Scientist: The target is a bacterial DUF302 domain-containing protein: MSQFTFAVTSPEGFDATVARVTEALKDEGFGVLTTIDVAATLKAKLGLERSPYIILGACNPQFAHQALEAEPDIGALLPCNVVVREEAEGKVGVLFMDPAAVLGMVANPDVERLGNEVAAKLRRVAEALSA

The starting antibody Fv, numbered sequentially along each chain, is: VH: EVQLQQSGPELVQPGASVKISCKTSGYTFINLLIHWVKQSHGKSLEWIGGISTVNGYTSYKQSFKDKATLTVDKSSSTAYMELNSLTSEDSAVYYCATNGYAYWGQGTLVTVSA VL: DILLTQSPAILSVSPGERVSFSCRASQSVDIVLHWFQQRINGSPRLLIEYAKTLASGIPSRFSGSGSGTDFTLTINSVESEDIADYYCQQLYDTPYTFGSGTKLEIK

Structure prediction before any mutation:
């Protein structure tokens, strides 16, 4: 487990988990603005087969607005990425970018506090998925 | 592994200044922000402020803005806290910690004696 | 400033007992509340982050619960190495603040 992420295991299959993650994110005010299907992209570009792996670019517009006002260059660290991937034994994992860790590089109290607050929201999303 | 190694204990006179070091090792994103915390004998912990080890940006608790100065040496990944105009109220153990507070230094005892 | 009030100031229990520590915030901190252990002459050690998430390397006998203003740290079955002071900390808003602490003693 990396120090800039946190993760949970989903009890459901890959496609059902993507749907649940999207709905749980919406309940906390996040929209999925971008989607990167890594498995499909590697197959198309390199002919490689791999297990399902998708990156969701989640954005909470209120958080994004406040962060951009406080630190205009913060967009290089946005959006909050959420990974859904198939792991060993067919288990489905959900991996979250930890905004508190990633945005802690900016010694700006407003950005740091926003990172802590957004991390709390994403940890609630993770909790909703692990049951 | 992330480690924070602090400078040794200081015995100082009232009115003097002291500079405490906190050397970080082990590269991670979360090592880029160092917080400083005061613990007076038999008392709770009190946040002083924080500094980015990359760009030197700081934030301070209001009560420490005129007492503490946080700096960083980028080339050595070492953060510093200078305490000025010391009084007996400043006698404490001072800690550095990473963002999220998962890693702490061993503490630096500062004793201000008459 | 967000005040964290810990109670009781001292807990005295026998080995193997379940013990709970209380931390109450003066205003909501959502789940942005962490718990720390500090043994005599030691540095604080992160036990629980975000109210209930066990930190890396922490024994499963430790657990946390709560949100908003009321939080609880629980040791399911106290062991002798658990003799320490326990602190809560909020990271919801600056200045970041710690509770007054609860001392755990073993009879």
């Amino acid at each position: 487990m990396s120090q800039f992420t946190f993760a949970v295991t989903s009890p459901e299959g890959f496609d059902a988990t993507v749907a649940r993650v999207t709905e749980a994110l919406k309940d906390e005010g996040f929209g999925v603005l971008t989607t990167i299907d890594v498995a499909a992209t590697l197959k198309a570009k390199l002919g490689l087969e791999r297990s399902p792996y998708i990156i969701l670019g989640a954005c909470n517009p209120q958080f994004a607005h406040q962060a951009l006002e406080a630190e205009p260059d913060i967009g290089a660290l946005l959006p909050c990425n959420v990974v859904v991937r198939e792991e060993a034994e067919g288990k489905v994992g959900v991996l979250f970018m930890d905004p508190a860790a990633v945005l802690g590089m900016v010694a700006n109290p407003d950005v740091e506090r926003l990172g802590n607050e957004v991390a709390a929201k994403l940890r609630r999303v993770a909790e909703a998925l692990s049951a | 592994e992330v480690q924070l190694q602090q400078s040794g204990p200081e015995l100082v006179q009232p009115g003097a200044s002291v500079k405490i070091s906190c050397k970080t090792s082990g590269y991670t994103f979360i090592n880029l922000l160092i917080h400083w915390v005061k613990q007076s004998h038999g008392k709770s912990l009190e946040w002083i402020g924080g500094i980015s080890t990359v760009n030197g940006y700081t934030s301070y608790k209001q009560s420490f803005k005129d007492k503490a100065t946080l700096t960083v040496d980028k080339s050595s990944s070492t953060a510093y806290m200078e305490l000025n105009s010391l009084t007996s109220e400043d006698s404490a153990v001072y800690y550095c910690a990473t963002n999220g507070y998962a890693y702490w230094g061993q503490g630096t005892l500062v004793t201000v004696s008459a | 400033d967000i005040l964290l009030t810990q109670s009781p100031a001292i807990l005295s229990v026998s080995p193997g007992e379940r013990v709970s520590f209380s931390c109450r915030a003066s205003q909501s901190v959502d789940i942005v509340l962490h718990w720390f252990q500090q043994r005599i002459n030691g540095s604080p050690r992160l036990l629980i982050e975000y109210a209930k998430t066990l930190a890396s390397g922490i024994p499963s006998r430790f657990s946390g619960s709560g949100s908003g203003t009321d939080f609880t740290l629980t040791i399911n079955s106290v062991e002798s190495e658990d003799i320490a002071d326990y602190y809560c900390q909020q990271l919801y808003d600056t200045p970041y603040t710690f509770g007054s602490g609860t001392k755990l003693e073993i009879k």

Colleague: All structures and binding outcomes here are computed, not measured.

Scientist: Would light-chain D30E/Y50F be a step backward?

Colleague: Yes, predicted binding worsens sharply. Light-chain D30 in CDR-L1 forms a salt bridge with target R124, and Y50 in CDR-L2 rests against target A119, A120 and R123. The mutant cannot be placed reliably, so its contacts cannot tell us which substitution is responsible.

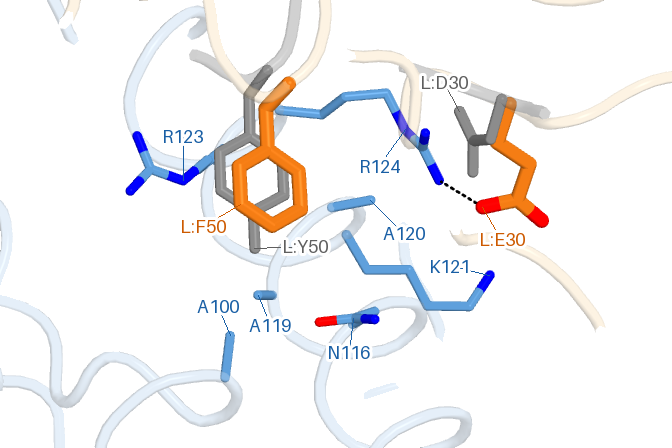
Light-chain D30E/Y50F near target A119, A120, R123 and R124, with old side chains gray, new ones orange and target residues blue. Here and below, any dashes link polar atoms that lie close in one sampled model; some don't hold up in repeat predictions, and the text doesn't count them.

Scientist: Could heavy-chain F29W/S52E give a tighter hold?

Colleague: No, the predicted hold is much looser. Heavy-chain F29 in CDR-H1 has no consistent target contact, while S52 in CDR-H2 touches target A107. A charge may suit that nonpolar spot poorly, but the mutant's pose is too uncertain to say.

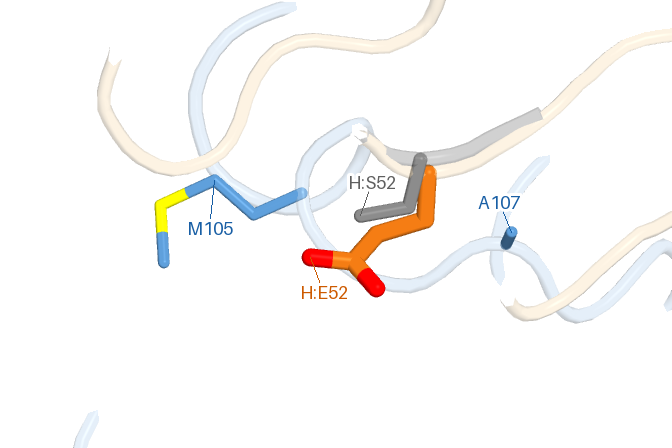
Heavy-chain S52E near target M105 and A107, with the mutant laid onto the earlier design's pose.

Scientist: Is heavy-chain S52W with light-chain Y50F a gain-of-affinity pair?

Colleague: Yes, predicted affinity improves. Where serine reached only target A107, tryptophan lies along target M105 through P109 and E112, and hydrogen-bonds to the backbone of G104 and V106. Its broad ring and NH group seem well suited to this loop, although heavy-chain H35 loses its hydrogen bond to target E112. Light-chain F50 trades target A120 for A100, and light-chain T53 gains a hydrogen bond to target R123. Either substitution could contribute, and both carry forward.

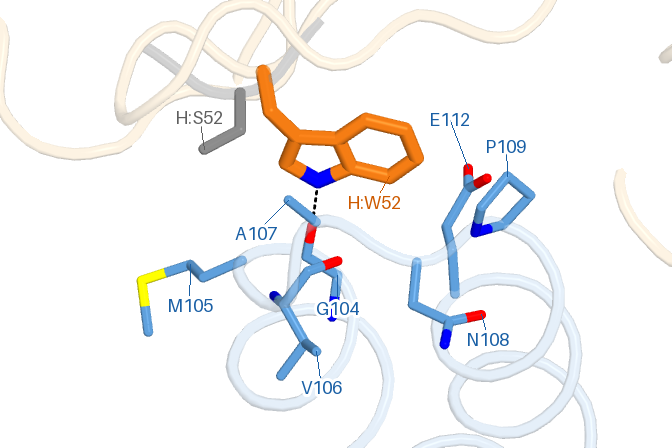
Heavy-chain S52W beside target G104 through P109 and E112.

Scientist: Is the effect of heavy-chain L33M/S59I on affinity positive, negative or null?

Colleague: Strongly negative, in the prediction. Heavy-chain 33 in CDR-H1 still touches target E112, and 59 in CDR-H2 still touches target P109. Heavy-chain N31 loses a hydrogen bond to the backbone of target M105, but that hardly explains so large a drop.

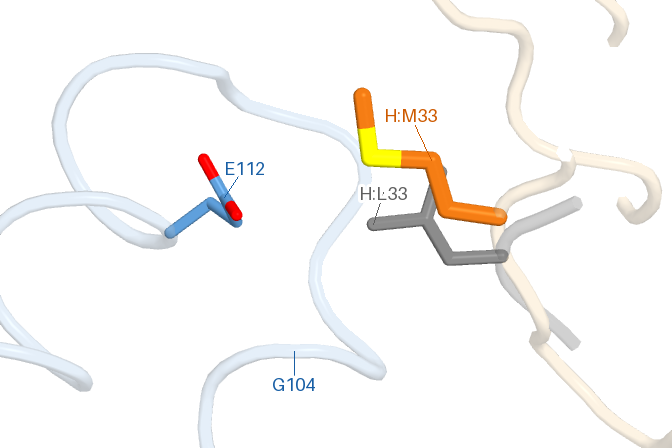
Heavy-chain L33M near target G104 and E112.

Scientist: Does heavy-chain Y57K with light-chain T94Y bind more tightly than the best design so far?

Colleague: Yes, it is modelled to bind more tightly. Light-chain T94 in CDR-L3 only grazes target R113, whereas tyrosine lies against target P109 and R113 and hydrogen-bonds to E112. Heavy-chain 57 in CDR-H2 keeps target A107 but gives up P109. The tyrosine's reach and hydroxyl are a plausible cause, though its effect is not isolated. Both substitutions stay.

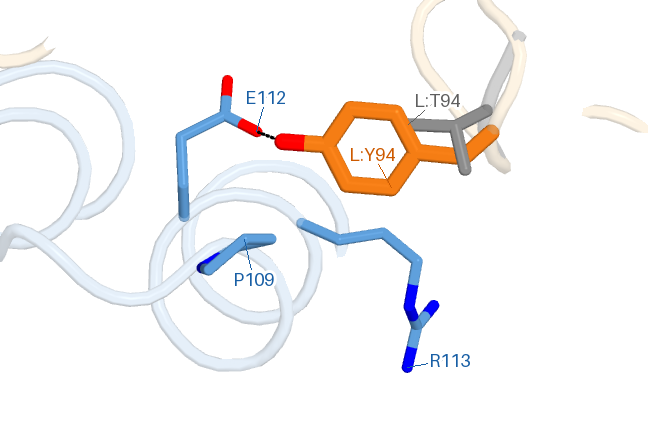
Light-chain T94Y beside target P109, E112 and R113.

Scientist: What's the verdict on heavy-chain N55K with light-chain F50V?

Colleague: Unfavorable, with much weaker predicted binding. Heavy-chain N55 in CDR-H2 only brushes target A107, while light-chain F50 covers target A100, A119 and R123. Valine may be too short for that patch, but no dependable pose emerges to check this.

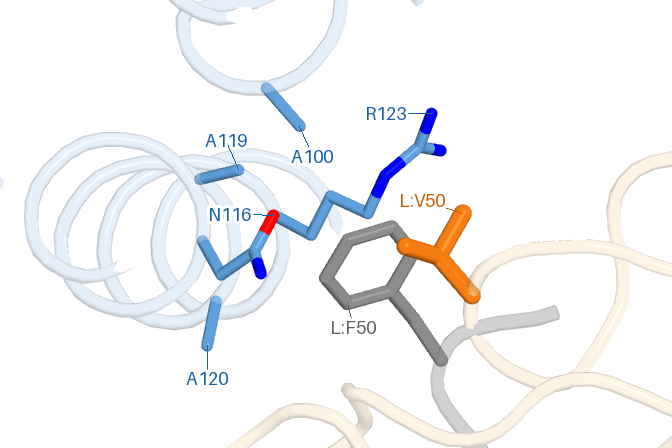
Light-chain F50V near target A100, A119 and R123.

Scientist: Would light-chain F50T/L91Q set the binder back?

Colleague: Yes, predicted binding falls steeply. Threonine keeps target R123 but loses A100 and A119, and light-chain T53 loses its hydrogen bond to that arginine. Light-chain 91 in CDR-L3 still bonds to target N116 through its own backbone. The missing ring looks the likelier cause, though glutamine may share the blame.

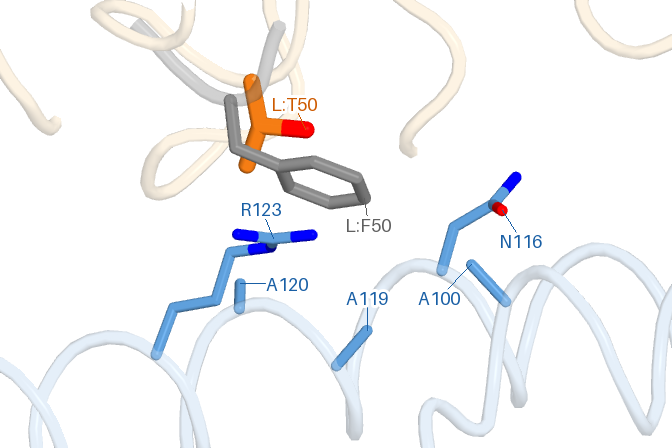
Light-chain F50T near target A100, A119 and R123.

Scientist: Could heavy-chain I30T/W52S tighten the hold?

Colleague: No, the modelled hold is looser. Heavy-chain 30 in CDR-H1 makes no lasting contact either way. Serine at 52 touches only target A107 and hydrogen-bonds to its backbone. Heavy-chain L33 and H35 pick up contacts, but apparently too little to replace tryptophan's coverage of the loop.

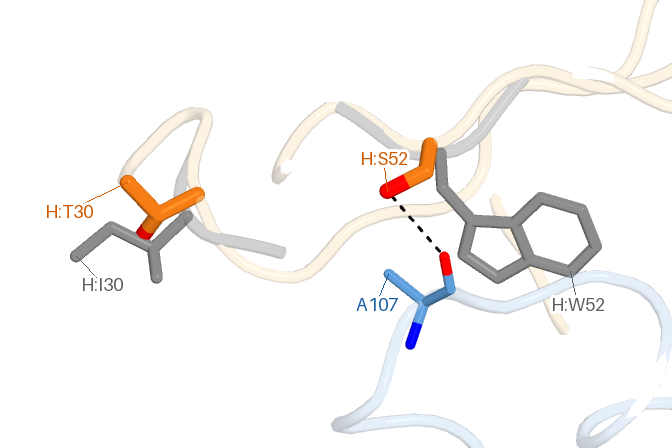
Heavy-chain I30T/W52S with target A107, the old binder laid onto the new pose.

Scientist: Does heavy-chain W52S with light-chain L91I bring a gain in affinity?

Colleague: No, it greatly reduces predicted affinity. Serine again reaches only target A107. Isoleucine keeps the backbone bond to target N116 and adds packing there, but light-chain Y94 loses its hydrogen bond to target E112, and light-chain K52 loses packing against target E127. The larger drop suggests that isoleucine adds a cost of its own.

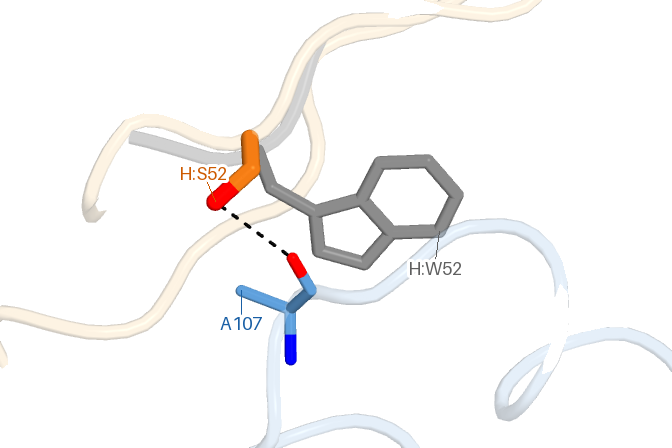
Heavy-chain W52S near target A107, the old binder laid onto the new pose.

Scientist: Is heavy-chain W52F/N55Y positive, negative or null for affinity?

Colleague: Negative by a wide predicted margin. Phenylalanine still touches target V106, A107, P109 and E112, but it has no NH to donate, and the bonds to the target backbone disappear. Tyrosine at 55 settles against target A107. A ring alone may be insufficient at 52, though the two substitutions cannot be separated.

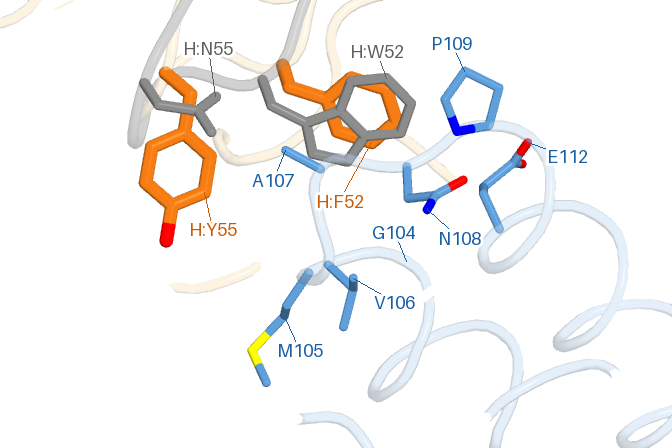
Heavy-chain W52F/N55Y beside target G104 through P109 and E112.

Scientist: Does heavy-chain W52Q bind more tightly than the best design so far?

Colleague: No, far less tightly, as computed. Glutamine touches target A107, N108 and P109, but loses M105, V106, E112 and the backbone hydrogen bonds. This single substitution shows that tryptophan matters, probably because it offers a large flat surface and a well-placed donor together.

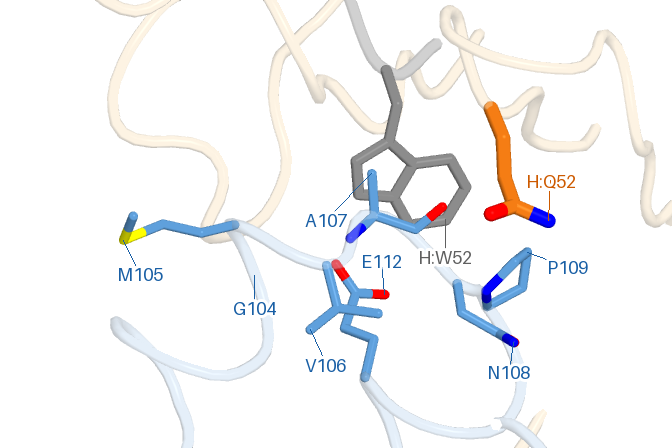
Heavy-chain W52Q beside target G104 through P109 and E112.

Scientist: What's the binding verdict on heavy-chain N55D?

Colleague: Indifferent, with no real predicted change. Both residues merely skim target A107, so the new charge probably has little to act on. Light-chain Y92 gains a backbone hydrogen bond to target R113, while heavy-chain W52 loses target M105. The asparagine stays.

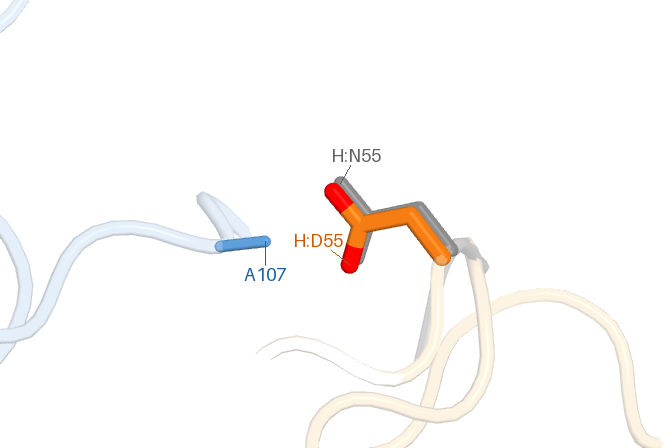
Heavy-chain N55D near target A107.

Scientist: Would heavy-chain G100Q be a step backward?

Colleague: No, a predicted step forward, and it is kept. This CDR-H3 glycine has no stable target contact. Glutamine reaches target A100 and hydrogen-bonds to target N116, seemingly filling unused space with an amide that can pair with another amide. Light-chain Y92 and heavy-chain W52 change contacts as they do with N55D, so the glutamine's own contacts are the likelier explanation.

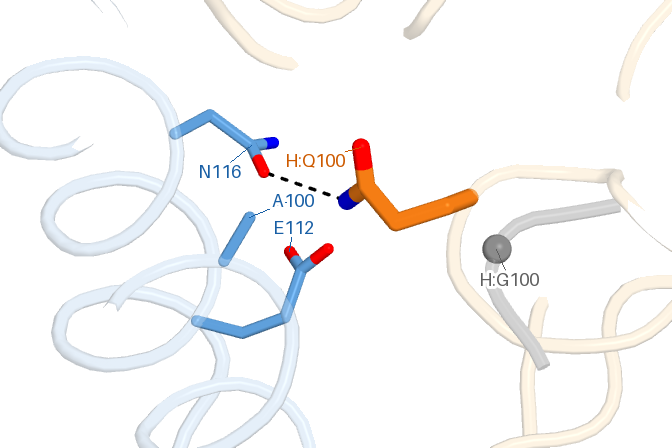
Heavy-chain G100Q beside target A100, E112 and N116.

Scientist: Could heavy-chain L33R with light-chain L91R strengthen the hold?

Colleague: No, the hold is expected to loosen. Heavy-chain R33 turns a packing contact with target E112 into a salt bridge, and light-chain R91 keeps the backbone bond to target N116. However, heavy-chain Q100 trades its bond to target N116 for one to the backbone of target A100, and light-chain Y92 and Y94 lose contacts with target R113. The long, charged side chains may disturb their neighbors more than the bridge repays.

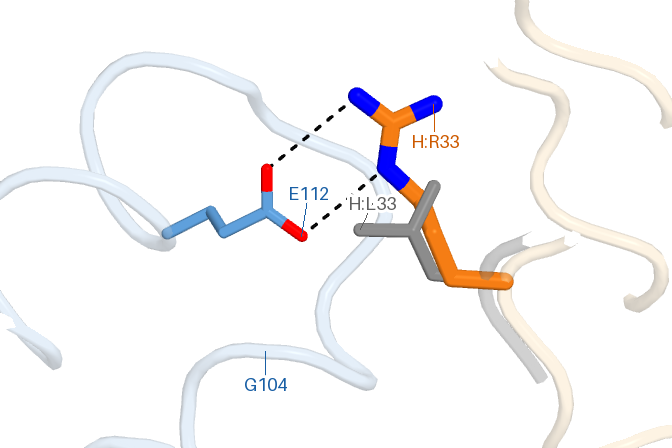
Heavy-chain L33R near target G104 and E112.

Scientist: Is light-chain F50Y/Y94W a gain-of-affinity pair?

Colleague: No, predicted affinity drops sharply. Tyrosine at 50 trades target A100 for A120, and light-chain T53 loses its bond to target R123. Tryptophan at 94 scarcely meets target R113, losing both target P109 and the hydrogen bond to E112. Ring shape and hydroxyl placement seem to count for more than size here, though either substitution could dominate.

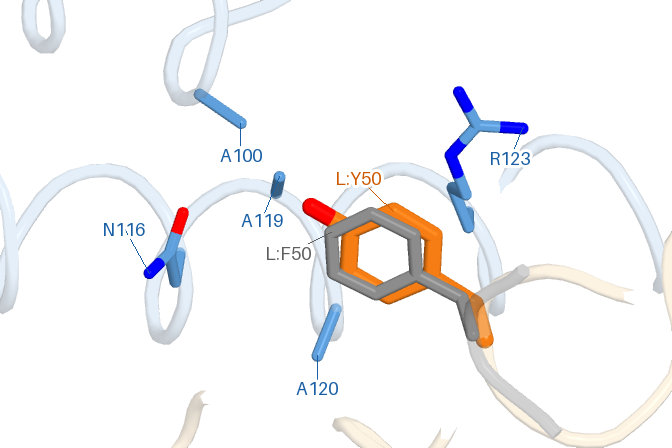
Light-chain F50Y near target A100, A119, A120 and R123.

Scientist: Is the effect of light-chain D30N/F50L positive, negative or null?

Colleague: Heavily negative, according to the prediction. Neutral asparagine loses the salt bridge with target R124. Leucine touches target A119 and A120 but misses A100 and R123, and light-chain T53 again loses its hydrogen bond. Both the lost charge and the lost ring could matter.

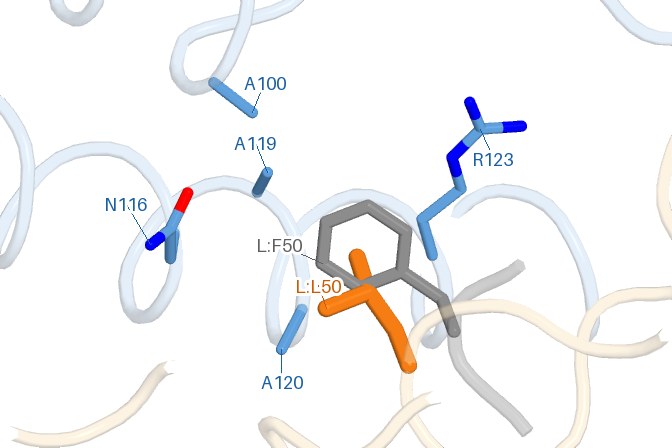
Light-chain F50L near target A100, A119, A120 and R123.

Scientist: Which design is best overall?

Colleague: The one combining heavy-chain S52W/Y57K/G100Q with light-chain Y50F/T94Y. It has a confidently modelled interface and is predicted to bind far better than the starting antibody. Its sequence is: VH: EVQLQQSGPELVQPGASVKISCKTSGYTFINLLIHWVKQSHGKSLEWIGGIWTVNGKTSYKQSFKDKATLTVDKSSSTAYMELNSLTSEDSAVYYCATNQYAYWGQGTLVTVSA VL: DILLTQSPAILSVSPGERVSFSCRASQSVDIVLHWFQQRINGSPRLLIEFAKTLASGIPSRFSGSGSGTDFTLTINSVESEDIADYYCQQLYDYPYTFGSGTKLEIK

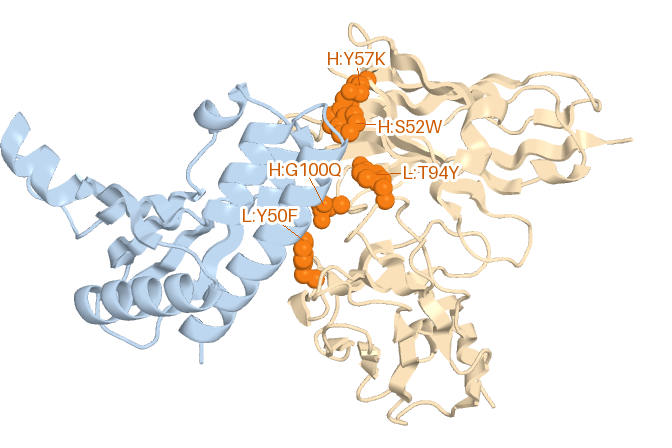
The final complex, with the target pale blue, the binder pale orange and side chains that differ from the start as orange spheres.

Scientist: So what does this target want from a binder?

Colleague: The predictions favor tryptophan at heavy-chain 52, covering the target's V106 to N108 loop and bonding to the backbone there. They favor glutamine at heavy-chain 100, reaching target A100 and N116. Those two positions are supported by single substitutions. From paired substitutions, they also favor tyrosine at light-chain 94, against target P109, E112 and R113, and phenylalanine at light-chain 50, over target A100, A119 and R123.

Along the target's helix, the best model matches charges: light-chain D30 with target R124, light-chain E49 with target R123, and light-chain K52 with target E127. Only D30 is varied among these, and never alone. Heavy-chain 55 accepts asparagine or aspartate.

The predictions argue against smaller side chains at heavy-chain 52 and, less certainly, against replacing light-chain D30, F50, Y94 or the leucines at heavy-chain 33 and light-chain 91. They also suggest that a new salt bridge is no bargain if neighboring contacts are lost with it.